# A minibinder on the helix-and-strand face of KaiC

The binder covers a patch of the circadian clock protein KaiC where a short strand lies among helices. The strand offers backbone groups for hydrogen bonding, with hydrophobic and charged side chains nearby. The 87-residue minibinder meets this surface mainly through its helices 3 and 4.

Target sequence: MNHMKSSASYVRDRCVTGIHGLDEILRGGIPYGSTVLAAGSCGCGKTTLGLEFLVRGAENGEACAHFTATEPSVKLLDNVRQFDFFDMKMVDKGLINVFDMDVLYSWLGLTKATFDLSDIHALIKAITDIVNTIGVTRLVIDSVTTLCYKIQSEQLIRDFLFTLGKKLSTLGCTTILISEITSEKSRVNMWSSFGVEEAISDGIIVLGDVERMGHLLRFLQVVKMRGTSHSRAKYAVELTSIGVMLTPMLKWGSSN

Starting binder: GLSRAERREYRRLRREVRRAAREVAREYERRRGPRADRVMNSEEGALAAQYGRIFRSAAAQGNPRLAMFALALFLEMLRRLIRELRA

All structures and binding outcomes here are computed predictions, not measurements. Each trial makes substitutions in the incumbent, the best design so far, and is compared with it.

## Along helix 3 and into helix 4

Problem 1. What does Glu43→Ser do in binder helix 3?

Solution. The modelled interaction gets far stronger, and this variant becomes the incumbent. Glu43 forms a salt bridge with KaiC's Arg81 but also sits near its negatively charged Asp78. Serine hydrogen-bonds to both and still touches target Leu77, while the binder's Asn41 backbone gains a bond to Arg81. The likely benefit is that a small, neutral hydroxyl suits both charges without repelling either.

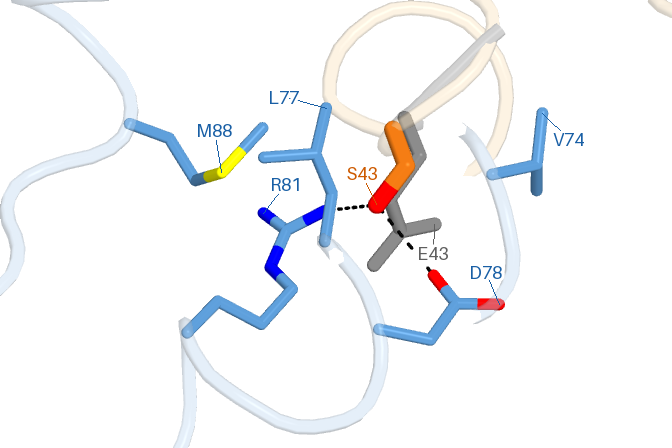
Glu43→Ser beside target Leu77, Asp78 and Arg81, with the old side chain gray, the new one orange and target residues blue. The close-ups each come from a single predicted structure, whose polar contacts are dashed; a bond that most other predictions lack is treated as absent in the text.

Problem 2. Farther along helix 3, how does Ser57→Gln fare?

Solution. It scores about level with the incumbent and is not kept. Serine grazes target Thr133, and glutamine only brushes Thr133 and Ile134, so the extra polar length seems to add little.

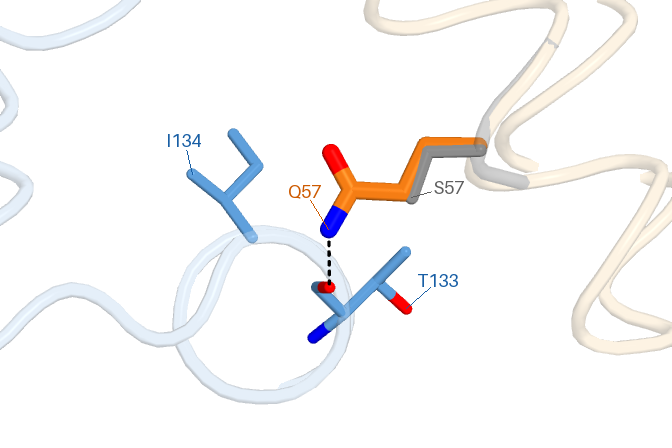
Ser57→Gln near target Thr133 and Ile134.

Problem 3. What happens when Tyr51→Asn in helix 3 accompanies Leu66→Glu in helix 4?

Solution. The pair scores below the incumbent and is dropped. Tyr51 rests on target Phe99 and hydrogen-bonds to the Val98 backbone, whereas asparagine makes no lasting contact. Leu66 lies against target Ile130 and Thr133, whereas glutamate brings a negative charge near Asp129. Lost packing and repulsion are both plausible costs, and this trial cannot separate them.

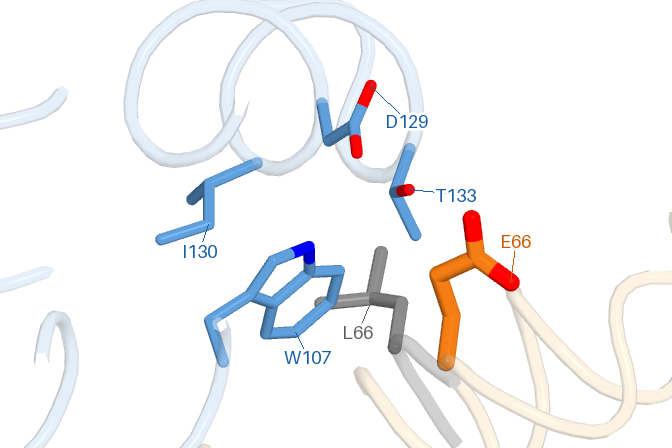
Leu66→Glu near target Asp129, Ile130 and Thr133.

Problem 4. Does Met68→Leu in helix 4 make a difference?

Solution. The modelled interaction is essentially unchanged, so methionine stays. Both side chains merely skim target Trp107, suggesting a peripheral position.

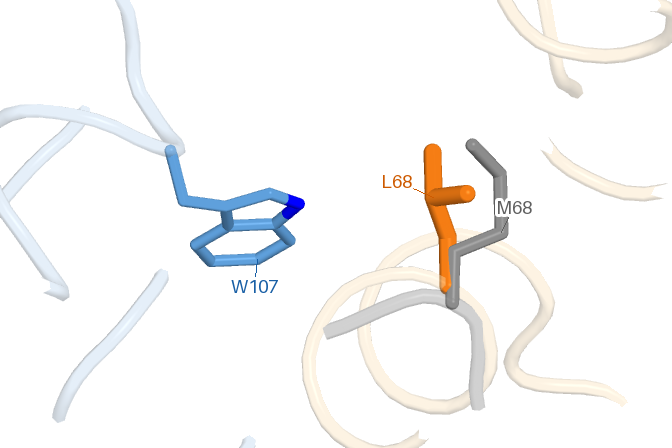
Met68→Leu beside target Trp107.

## Helix 3 around position 46

Problem 5. What comes of adding a hydroxyl with Ala46→Ser?

Solution. The variant scores about the same and is set aside. Serine keeps alanine's contact with target Val91 and adds a hydrogen bond to Asp92. However, binder Gln50 loses its packing against Val91, and binder Arg53 its bond to the target's Lys93 backbone, so the changes may cancel.

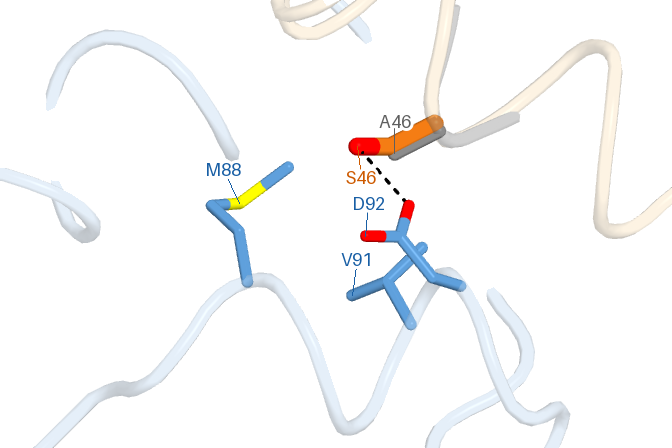
Ala46→Ser beside target Met88, Val91 and Asp92.

Problem 6. And a branched hydrocarbon, Ala46→Val?

Solution. This is also roughly a tie, and alanine remains. Valine reaches target Met88 as well as Val91, but binder Gln50 and Arg53 again give up contacts, perhaps offsetting the added packing.

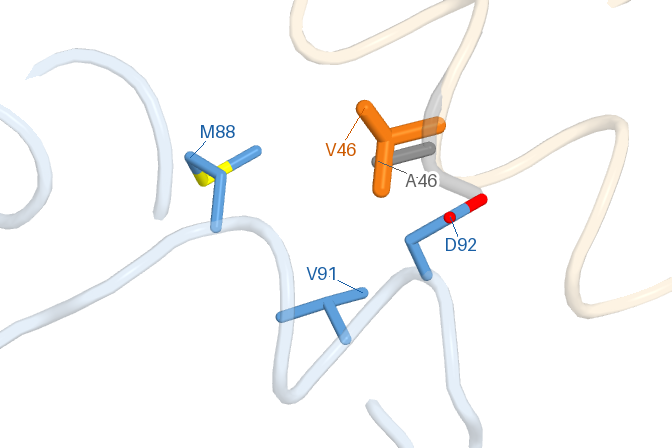
Ala46→Val beside target Met88, Val91 and Asp92.

Problem 7. How do Ala46→Glu and Gln50→His fare together?

Solution. The modelled interaction gets far weaker, and neither is kept. In the incumbent, Ala46 touches target Val91, and Gln50 hydrogen-bonds to the backbone of target Val91, Ile96 and Val98. The variant cannot be placed reliably on KaiC, so its contacts are unknown. Histidine may fail to reproduce the amide's bonds, or glutamate may be unwelcome near target Asp92.

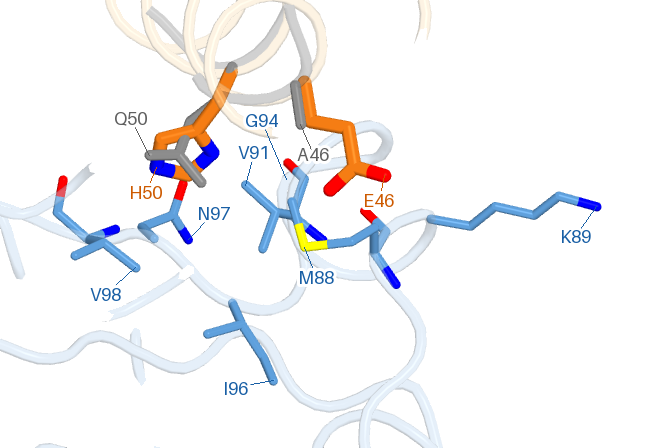
Ala46→Glu and Gln50→His laid onto the incumbent's pose, near target Val91, Ile96, Asn97 and Val98.

Problem 8. What follows from shortening two side chains, with Glu44→Ser and Ile54→Thr?

Solution. The pair scores on a par with the incumbent, which stays. Ser44 keeps little of glutamate's contact with target Val74, and Thr54 little of isoleucine's with target Phe99 and Ile134. Binder Arg80 now meets Val74, which may compensate in part.

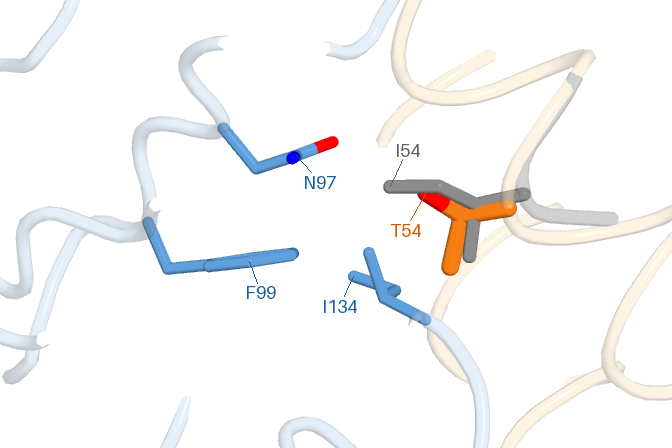
Ile54→Thr near target Asn97, Phe99 and Ile134.

## Helix 4 and the hydrophobic surface

Problem 9. What is the effect of Leu73→Pro within helix 4?

Solution. It scores above the incumbent and takes its place. Leucine contacts target Phe99 and Val103, while proline touches only Val103. Binder Arg53 trades a bond to the target backbone at Lys93 for one at Val91, and binder Tyr51 loses its bond to Val98. These contacts do not readily explain the gain. Proline often bends a helix, so an altered fit is one possibility.

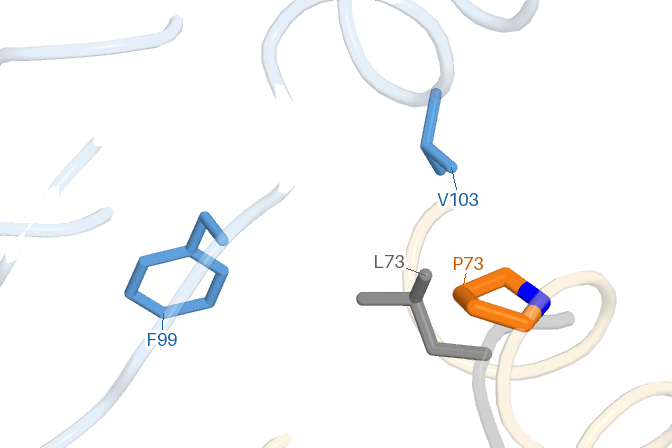
Leu73→Pro beside target Phe99 and Val103.

Problem 10. One turn away, what does Ala70→Tyr do?

Solution. This variant scores far below the incumbent and is discarded. Alanine has no persistent target contact, while tyrosine reaches KaiC's Val103 and Ile130. Meanwhile, binder Tyr51 and Phe69 both lose contact with target Phe99. The bulky ring probably disrupts packing worth more than it adds.

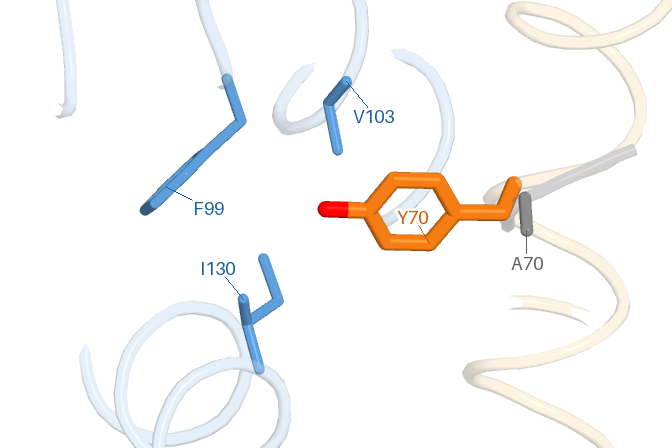
Ala70→Tyr among target Phe99, Val103 and Ile130.

Problem 11. How does Leu47→Ile in helix 3 combine with Met68→Gly in helix 4?

Solution. The modelled interaction holds about steady, and neither substitution carries forward. Leu47 touches target Ser73, Val74 and Leu77, while isoleucine retains only Leu77. Position 68 makes little or no target contact either way. The contacts leave unclear why the reduced packing costs so little.

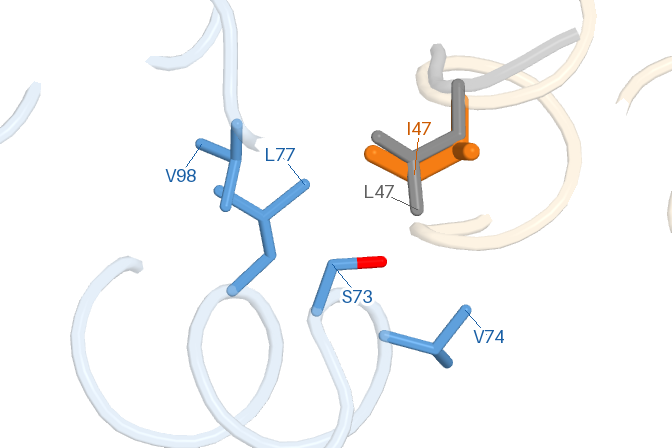
Leu47→Ile near target Ser73, Val74 and Leu77.

## The middle and far end of helix 3

Problem 12. What results from Ala49→Arg together with Ser57→Leu?

Solution. The modelled interaction gets stronger, and both enter the incumbent. Where Ala49 has no stable contact, arginine forms a salt bridge with target Asp92. Leu57 settles against target Thr133 and Ile134, a surface that serine and glutamine hardly engage. Charge pairing and hydrophobic packing may both help, but neither substitution is tested alone.

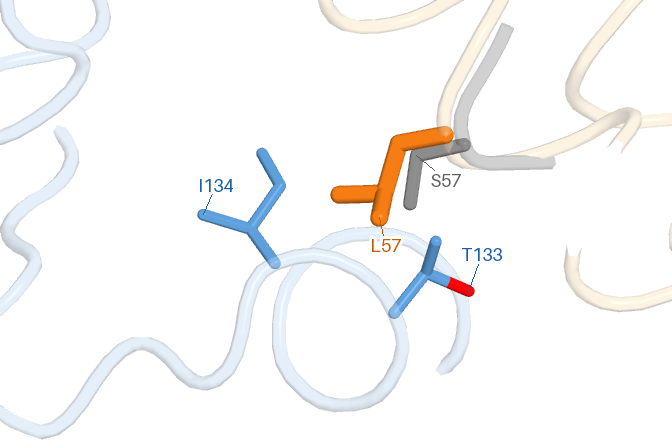
Ser57→Leu beside target Thr133 and Ile134.

Problem 13. Where does Ala46→Ile with Arg53→His land?

Solution. It scores below the incumbent and is not adopted. Isoleucine presses against target Met88, Val91 and Asp92, which alanine now only grazes. Histidine, however, loses arginine's hydrogen bonds to the Val91 and Asp92 backbone and its contact with target Gly94. That loss seems the likelier cause, since valine is tolerated at 46 in an earlier incumbent, though isoleucine may contribute.

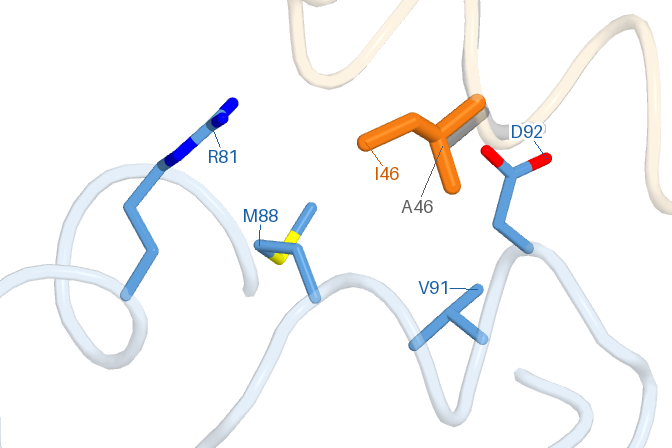
Ala46→Ile near target Met88, Val91 and Asp92.

Problem 14. Does moving a side-chain branch matter, as in Ile54→Leu?

Solution. The two score about alike, so isoleucine stays. Both isomers lie against target Phe99 and Ile134, which apparently accept either shape.

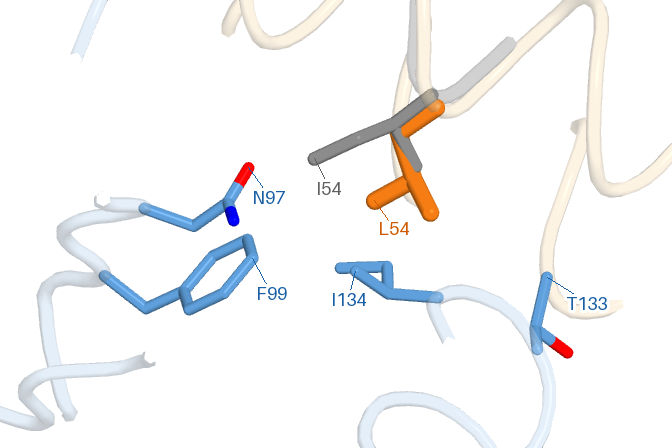
Ile54→Leu beside target Phe99 and Ile134.

## The whole interface

The best design overall comes from trial 12 and carries Glu43→Ser, Ala49→Arg, Ser57→Leu and Leu73→Pro. It scores far above the start, and its interface is predicted with confidence.

Final binder: GLSRAERREYRRLRREVRRAAREVAREYERRRGPRADRVMNSSEGALARQYGRIFRLAAAQGNPRLAMFALAPFLEMLRRLIRELRA

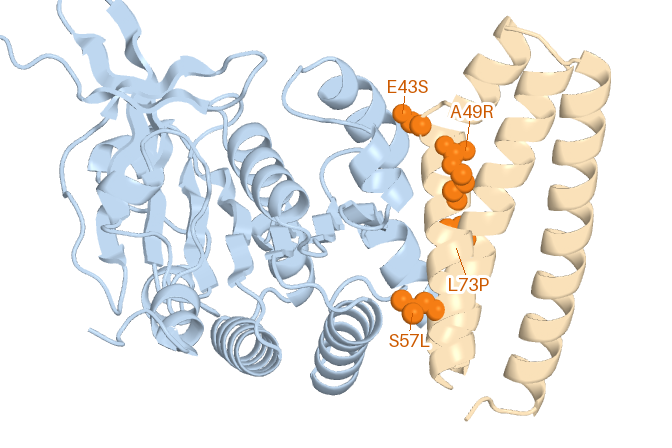
The final complex, with KaiC pale blue, the binder pale orange and side chains that differ from the start as orange spheres.

What does KaiC want from a binder? The predictions favor a small, neutral hydrogen-bonding residue at binder position 43, facing target Asp78 and Arg81. They favor keeping binder Gln50 and Arg53 to bond with the target backbone, aromatic Tyr51 and Phe69 to cover target Phe99, and hydrophobic Leu66 against target Ile130, although these roles are inferred from contacts and paired substitutions. Arginine at 49 and leucine at 57 are favored together, and proline at 73 for less evident reasons.

Binder positions 44, 47, 54 and 68 tolerate the alternatives tried, and 46 accepts small neutral residues. The predictions argue against acidic side chains near target Asp78 and possibly Asp92 or Asp129, against a bulky ring at binder position 70, and against combinations that put histidine at 50 or 53.